# Fitting a helical minibinder to fungal eIF5A

How should a binder grip a surface where acidic side chains lie beside hydrophobic ones and exposed backbone? This site on fungal eukaryotic translation initiation factor 5A (eIF5A) poses that problem to a 93-residue helical minibinder rich in arginine and lysine.

Target sequence: MSDHEEDQHQVEAQGSSGASLTFPMQCSGLRKNGHVVIKGRPCKIVDMSTSKTGKHGHAKVHLVAIDIFTGKKLEDISPSTHNMDVPNVKRTEYTLMDIDDDFLNLLNADGTPKDDVKVPEGEIGAQIKKEFAEGKELTITVVAAMGEEQAIAVRAVSGN

Starting binder: RRRRVRRTKRRFLRLVRRFYRRLKRIQARGGRKISRRRRRFLRRQFFKIQRTFLKLFRQTRNDPKLIRIAKKANLMLESVEEFFLKVMARSSQ

Predicted complex (target, then binder):
Amino acid sequence: MSDHEEDQHQVEAQGSSGASLTFPMQCSGLRKNGHVVIKGRPCKIVDMSTSKTGKHGHAKVHLVAIDIFTGKKLEDISPSTHNMDVPNVKRTEYTLMDIDDDFLNLLNADGTPKDDVKVPEGEIGAQIKKEFAEGKELTITVVAAMGEEQAIAVRAVSGN
Amino acid sequence: RRRRVRRTKRRFLRLVRRFYRRLKRIQARGGRKISRRRRRFLRRQFFKIQRTFLKLFRQTRNDPKLIRIAKKANLMLESVEEFFLKVMARSSQ
């Protein structure tokens, strides 16, 4: 007799996003080339300056950062003791197996398939398509943060 | 010849994608048993992936540039098999 009902459980997302998308850090702990959340966006810090600018000598940090996905510049000014959100940013290299319907079919080093990253727009995407069509073996660097992913670099595999 | 290899590779990748997603859904349901009918279906789908890989291997084995495609596909096949066996073992308890 076959089972009737193994599929009563729903396959739907829980209401919570995975833990540890961000972590807190005092503004004074941020560094150039580090990351910070500004206006809900994961950003890479490209410039920082600290000054005492008030009547009371409170230190302020001026942050200039670039959204790691859109490339737009964002700025913030915050007291040095203020807690900021820092995104967990992960960079992973994959082997490109195929390009199918503008998606990158990627192979993780552990053998796991990944097929949910689009060919990026712009120069990197064009390079990926061109070099793959030439028959080159390609390694794709994918950045992930706060639920978003993007291919940001490509390199041909060399014997070195 | 390259067109044929590309077509077989794409079929293999699409079969693996579908199968991996199915296994993930089954795993997400936890300790529920998998019916004998569904177990047979999963085995049949895995055999289809294996056959498609063997076709890809045959099409590529005599060309040093193309055999690397099969070697990479084999890594993916091994990963799929490992995951499949884990899913089947958990559901048989």

All structures and outcomes here are model predictions, untested by experiment. Each mutant is compared with the parent, the best design so far. Residues numbered up to 93 are the binder's, and higher numbers are the target's.

## Mutant 1

Q: Binder Arg10 forms a salt bridge with target Asp98, hydrogen-bonds to the Ile99 backbone and touches Asp100. Leu13 rests on Met97 and Asp98. What do Arg10His and Leu13Phe do?

A: The modelled interface deteriorates severely, and no reliable pose emerges. Histidine lacks arginine's reach and dependable charge, while phenylalanine may crowd the site; either could be responsible.

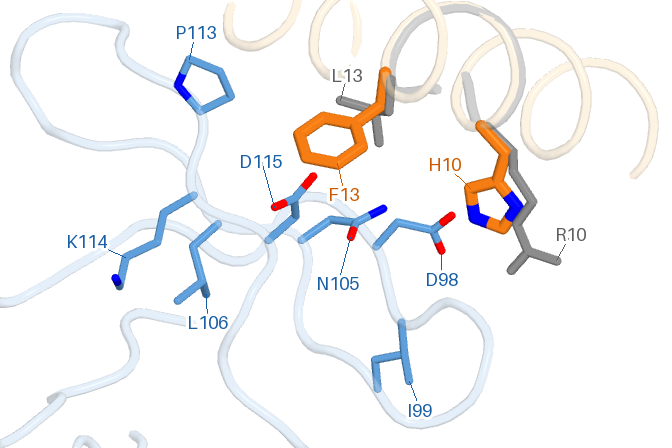
Arg10His and Leu13Phe are overlaid on the parent's pose near target Asp98, Ile99 and Pro113, with old side chains gray, new ones orange and target residues blue. Dashes in these pictures mark polar contacts in a single prediction; some don't hold up in repeat predictions, and the text doesn't count them.

## Mutant 2

Q: Loop residue Ser35 has no lasting target contact, while Arg68 in helix 3 pairs with Glu137. How do Ser35Lys and Arg68Met fare?

A: They are predicted to be tolerated, and the parent stays. Lys35 makes no steady contact either, and Met68 touches Asn160, suggesting that this salt bridge is dispensable.

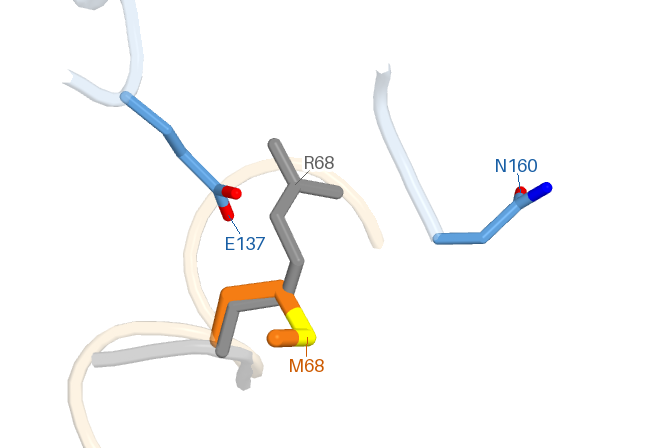
Arg68Met is shown with target Glu137 and Asn160.

## Mutant 3

Q: In helix 3, Leu75 grazes Gly111 and Glu82 has no regular partner. What follows from Leu75Phe and Glu82Ala?

A: The modelled interface improves, making this the new parent. Phe75 spreads over Leu107, Ala109, Asp110 and Gly111, and Ser79 gains a hydrogen bond to the Asp110 backbone, though Lys72 leaves Leu107. The broad ring probably covers this turn better than leucine. Ala82 contacts nothing steadily, but its contribution cannot be separated.

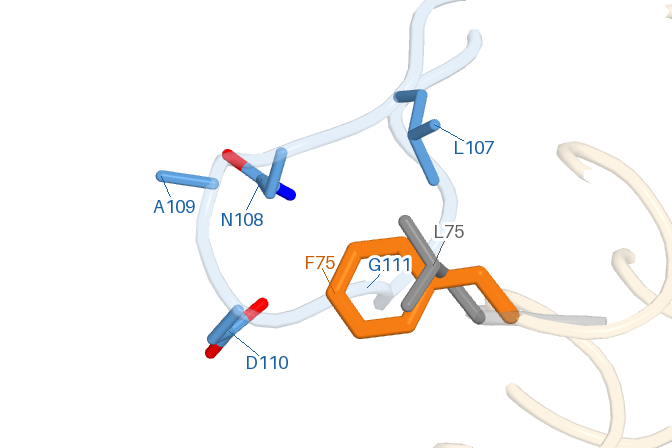
Leu75Phe is shown beside target residues Leu107 through Gly111.

## Mutant 4

Q: Lys9 hydrogen-bonds to the Met97 backbone and lies against Asp98, while Ala73 just reaches Met97. What about Lys9Ile with Ala73Leu?

A: The prediction is essentially unchanged, so neither is kept. Ile9 only brushes Met97, but Leu73 packs against it. Binder Arg6 takes over the backbone hydrogen bond and touches Phe132, which may compensate.

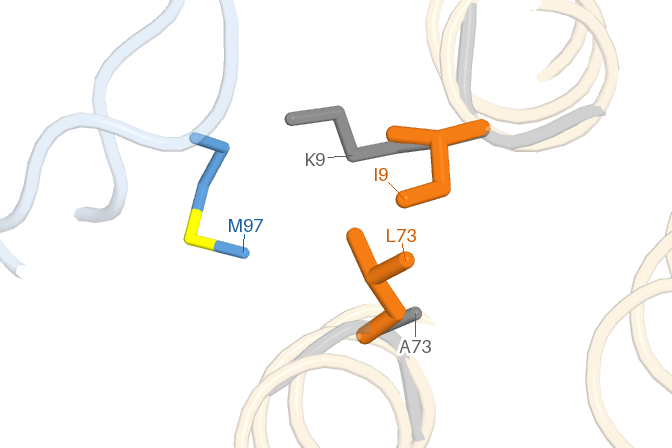
Lys9Ile and Ala73Leu are shown near target Met97, with the old binder overlaid on the new pose.

## Mutant 5

Q: Lys9 contacts Met97 and Asp98, and Arg21 forms a salt bridge with Asp115. What happens with Lys9Glu and Arg21Asn?

A: The pair is predicted to be highly damaging, leaving no trustworthy pose. Glutamate would bring negative charge close to Asp98, and asparagine cannot keep the salt bridge. Both plausibly weaken the charge match.

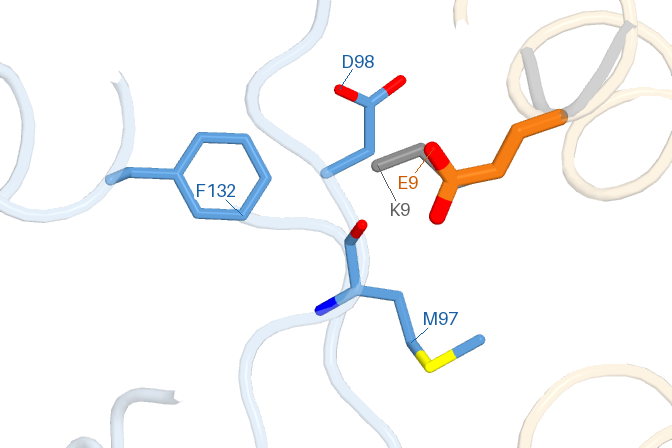
Lys9Glu is overlaid on the parent's pose beside target Met97, Asp98 and Phe132.

## Mutant 6

Q: Arg10 engages Asp98, Ile99 and Asp100, while Met76 lies on Met97, Leu107 and Pro113. How do Arg10Tyr and Met76Pro perform?

A: The modelled interface deteriorates sharply, and the binder cannot be placed with confidence. Tyrosine gives up the positive charge, and proline, lacking a backbone NH, may distort helix 3. Their shares are unknown.

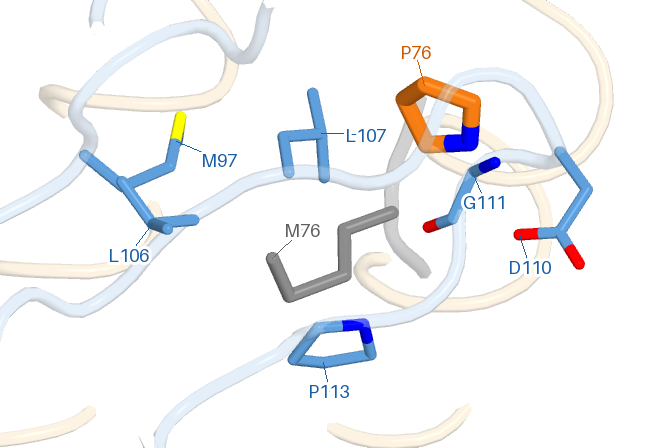
Met76Pro is shown near target Met97, Leu107 and Pro113.

## Mutant 7

Q: Arg17 forms a salt bridge with Asp115. Ser79 hydrogen-bonds to the Asp110 backbone and touches Gly111. What do Arg17Val and Ser79Gly bring?

A: They are predicted to be tolerated, without displacing the parent. Val17 sits against Pro113 and Asp115, while Gly79 skims Asp110, Gly111 and Thr112. Either both polar links matter little, or a gain offsets a loss.

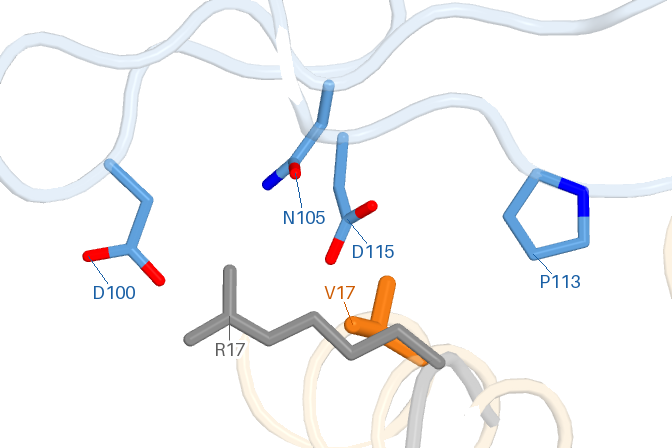
Arg17Val is shown near target Pro113 and Asp115.

## Mutant 8

Q: Arg17 pairs with Asp115, and Lys72 lies along Thr95 and Met97 while pairing with Glu137. What is the effect of Arg17Val with Lys72Leu?

A: This combination is predicted to be advantageous and becomes the parent. Leu72 nestles against Met97 and Leu107, Val17 still touches Asp115, and Arg68 adds packing against Glu137. Hydrophobic contact at 72 probably outweighs the lost salt bridge, although neither edit is tried alone.

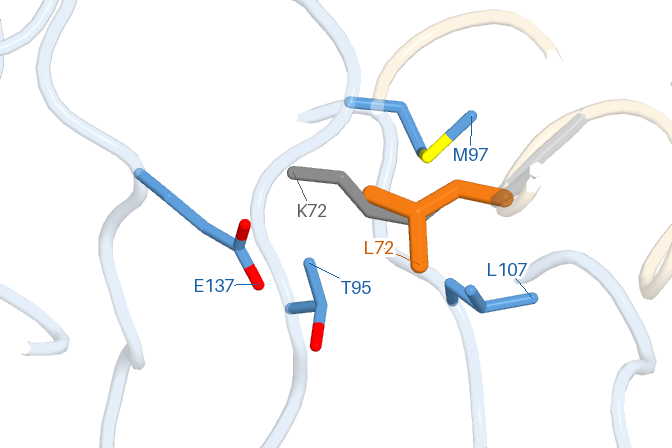
Lys72Leu is shown with target Thr95, Met97, Leu107 and Glu137, with the old binder overlaid on the new pose.

## Mutant 9

Q: Leu13 rests on Met97 and Asp98, whereas Phe41 in helix 2 has no steady target contact. How do Leu13Ala and Phe41Leu fare?

A: The modelled interface deteriorates, and the parent stands. Ala13 hardly reaches either partner, Lys9 loses its backbone hydrogen bond, and Arg10 trades contact with Asp100 for packing on Asp98 and Phe132. Alanine seems too small, though Leu41, still without a target partner, could affect the fold.

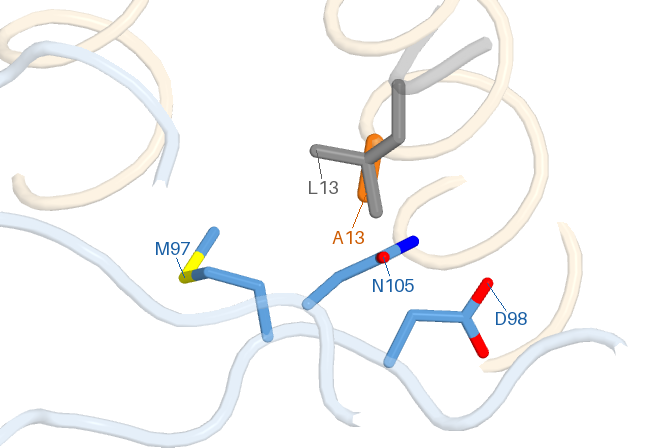
Leu13Ala is shown with target Met97, Asp98 and Asn105.

## Mutant 10

Q: Neither Lys65, in a loop, nor Ile69, in helix 3, consistently meets the target. What comes of Lys65Val and Ile69Gln?

A: The predicted effect is neutral, and the parent is retained. Val65 grazes Gly135 and Gln69 finds no partner, so these positions appear peripheral. Added contacts from Val17 to Pro113 and Met76 to Met97 bring no evident benefit.

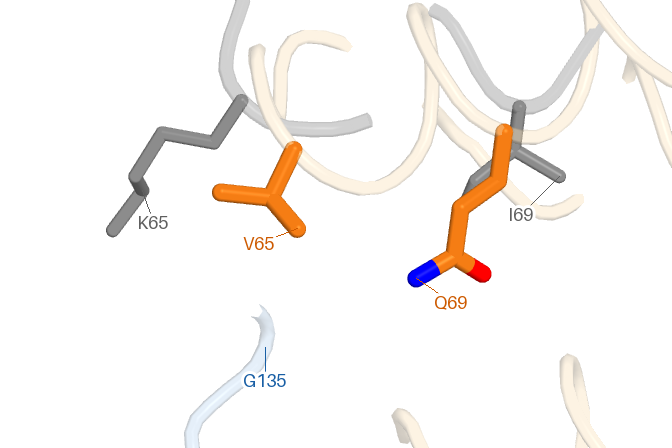
Lys65Val and Ile69Gln are shown with target Gly135.

## Mutant 11

Q: Leu13 contacts Met97 and Asp98, and Lys24 has no regular partner. What do Leu13Val and Lys24Arg change?

A: Both are predicted to be tolerated but are not carried forward. Val13 keeps leucine's partners, apparently supplying enough bulk, and Arg24 stays unengaged. Lys9 and Arg10 lose their backbone hydrogen bonds, while Arg14 picks up Asp98 and the Ile99 backbone.

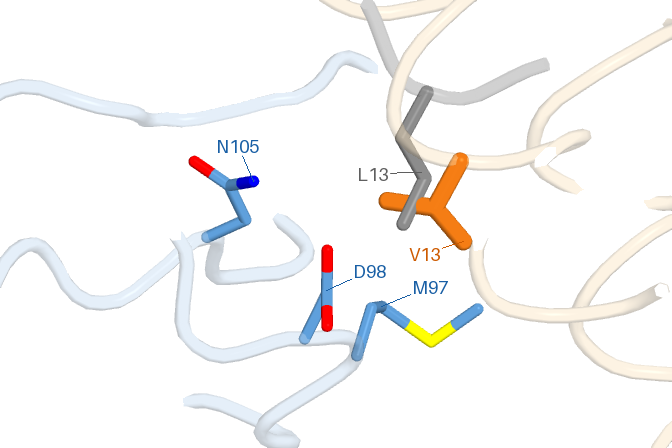
Leu13Val is shown with target Met97, Asp98 and Asn105.

## Mutant 12

Q: Leu72 touches Met97 and Leu107, and Phe75 covers Leu107 and the Ala109 to Gly111 turn. What follows from Leu72Lys and Phe75Thr?

A: The edits are predicted to be damaging and are dropped. Lys72 regains Thr95 and the Glu137 salt bridge but leaves Leu107, while Thr75 merely brushes Gly111. Lys9 also pairs with Asp98, yet the added salt bridges apparently cannot replace the hydrophobic cover.

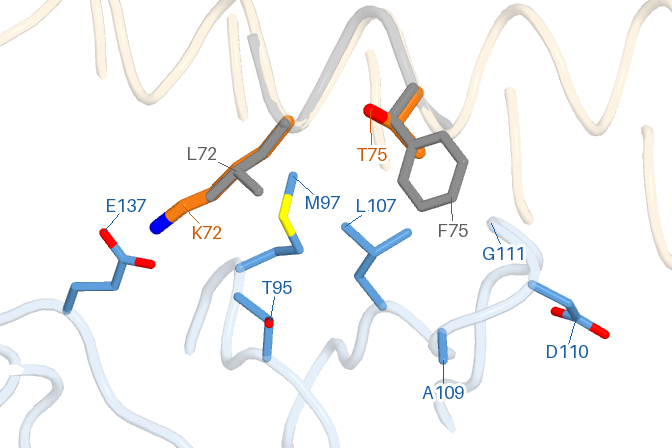
Leu72Lys and Phe75Thr are shown with target Met97, Leu107, Gly111 and Glu137.

## Mutant 13

Q: Lys9 contacts the Met97 backbone and Asp98, while Leu72 spans Met97 and Leu107. How do Lys9Arg and Leu72Ile perform?

A: The modelled interface deteriorates greatly, so the parent remains. Arg9 keeps the hydrogen bond, but Ile72 reaches only Met97. Phe75 also loses Leu107, Leu13 loses Asp98, and Arg10 loses Asp100. Isoleucine branches closer to the backbone than leucine, which may upset the packing.

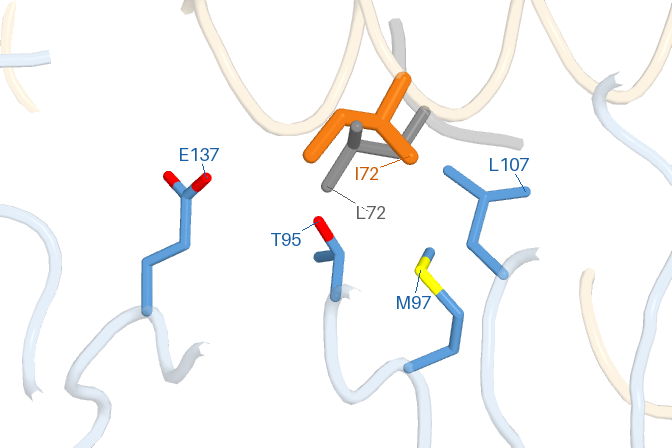
Leu72Ile is shown with target Thr95, Met97, Leu107 and Glu137.

## Mutant 14

Q: Phe75 lies over Leu107 and the adjoining turn, and Met76 touches Leu107 and Pro113. What happens with Phe75Tyr and Met76Thr?

A: No dependable pose is found, and the pair is predicted to be severely damaging. Tyrosine's hydroxyl may fit poorly, or the short, polar threonine may leave hydrophobic surface uncovered.

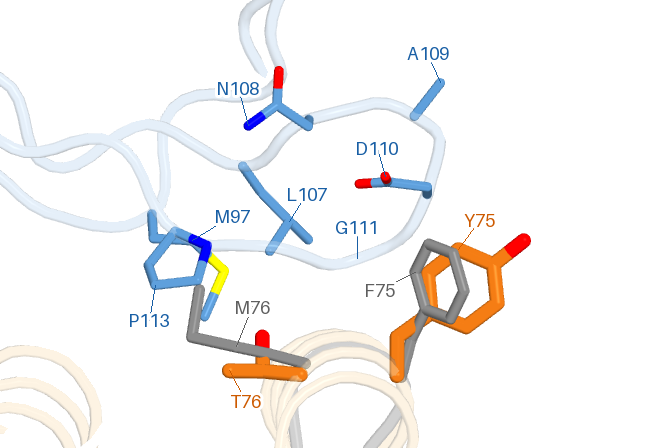
Phe75Tyr and Met76Thr are shown near target Leu107, Ala109, Gly111 and Pro113.

## Mutant 15

Q: Lys9 meets Met97 and Asp98, while Arg38 in helix 2 has no lasting target contact. What about Lys9Arg with Arg38Ser?

A: The modelled interface holds level, and the parent is kept. Arg9 retains the backbone hydrogen bond, pairs with Asp98 and touches Phe132. Arg10 pairs with Asp100, and Ser38 stays unengaged. Because Lys9Arg is tolerated here, Leu72Ile is the likelier cause of mutant 13's decline.

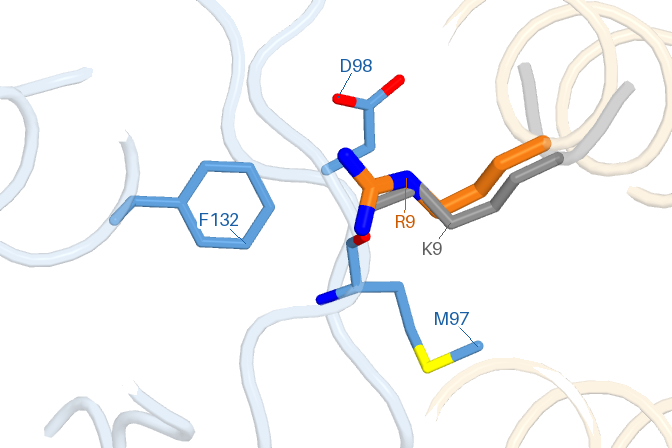
Lys9Arg is shown with target Met97, Asp98 and Phe132.

## The resulting design

The best design is mutant 8, carrying Arg17Val, Lys72Leu, Leu75Phe and Glu82Ala. It is predicted to be far better than the start, with a confidently modelled interface.

Final binder: RRRRVRRTKRRFLRLVVRFYRRLKRIQARGGRKISRRRRRFLRRQFFKIQRTFLKLFRQTRNDPKLIRIAKLANFMLESVEAFFLKVMARSSQ

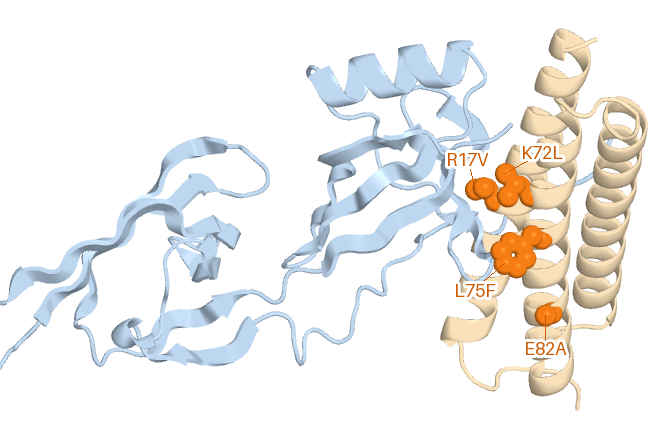
The final complex is shown with the target pale blue, the binder pale orange and side chains that differ from the start as orange spheres.

## What this target wants

The predictions favor hydrophobic cover from helix 3: leucine at 72 against target Met97 and Leu107, phenylalanine at 75 across Leu107 and the following turn, and methionine at 76 against Leu107 and Pro113.

On helix 1, they favor keeping Arg10, Arg14 and Arg21 facing target Asp98, Asp100 and Asp115, with lysine or arginine at 9 and a medium aliphatic residue, leucine or valine, at 13. Tyr20, never edited, rests on Thr112 and Pro113. The salt bridges from positions 17, 68 and 72 appear expendable.

Because edits come in pairs, the warnings are inferences. The predictions argue against glutamate at 9, loss of charge at 10 or 21, alanine or phenylalanine at 13, isoleucine or lysine at 72, threonine or tyrosine at 75, and proline or threonine at 76.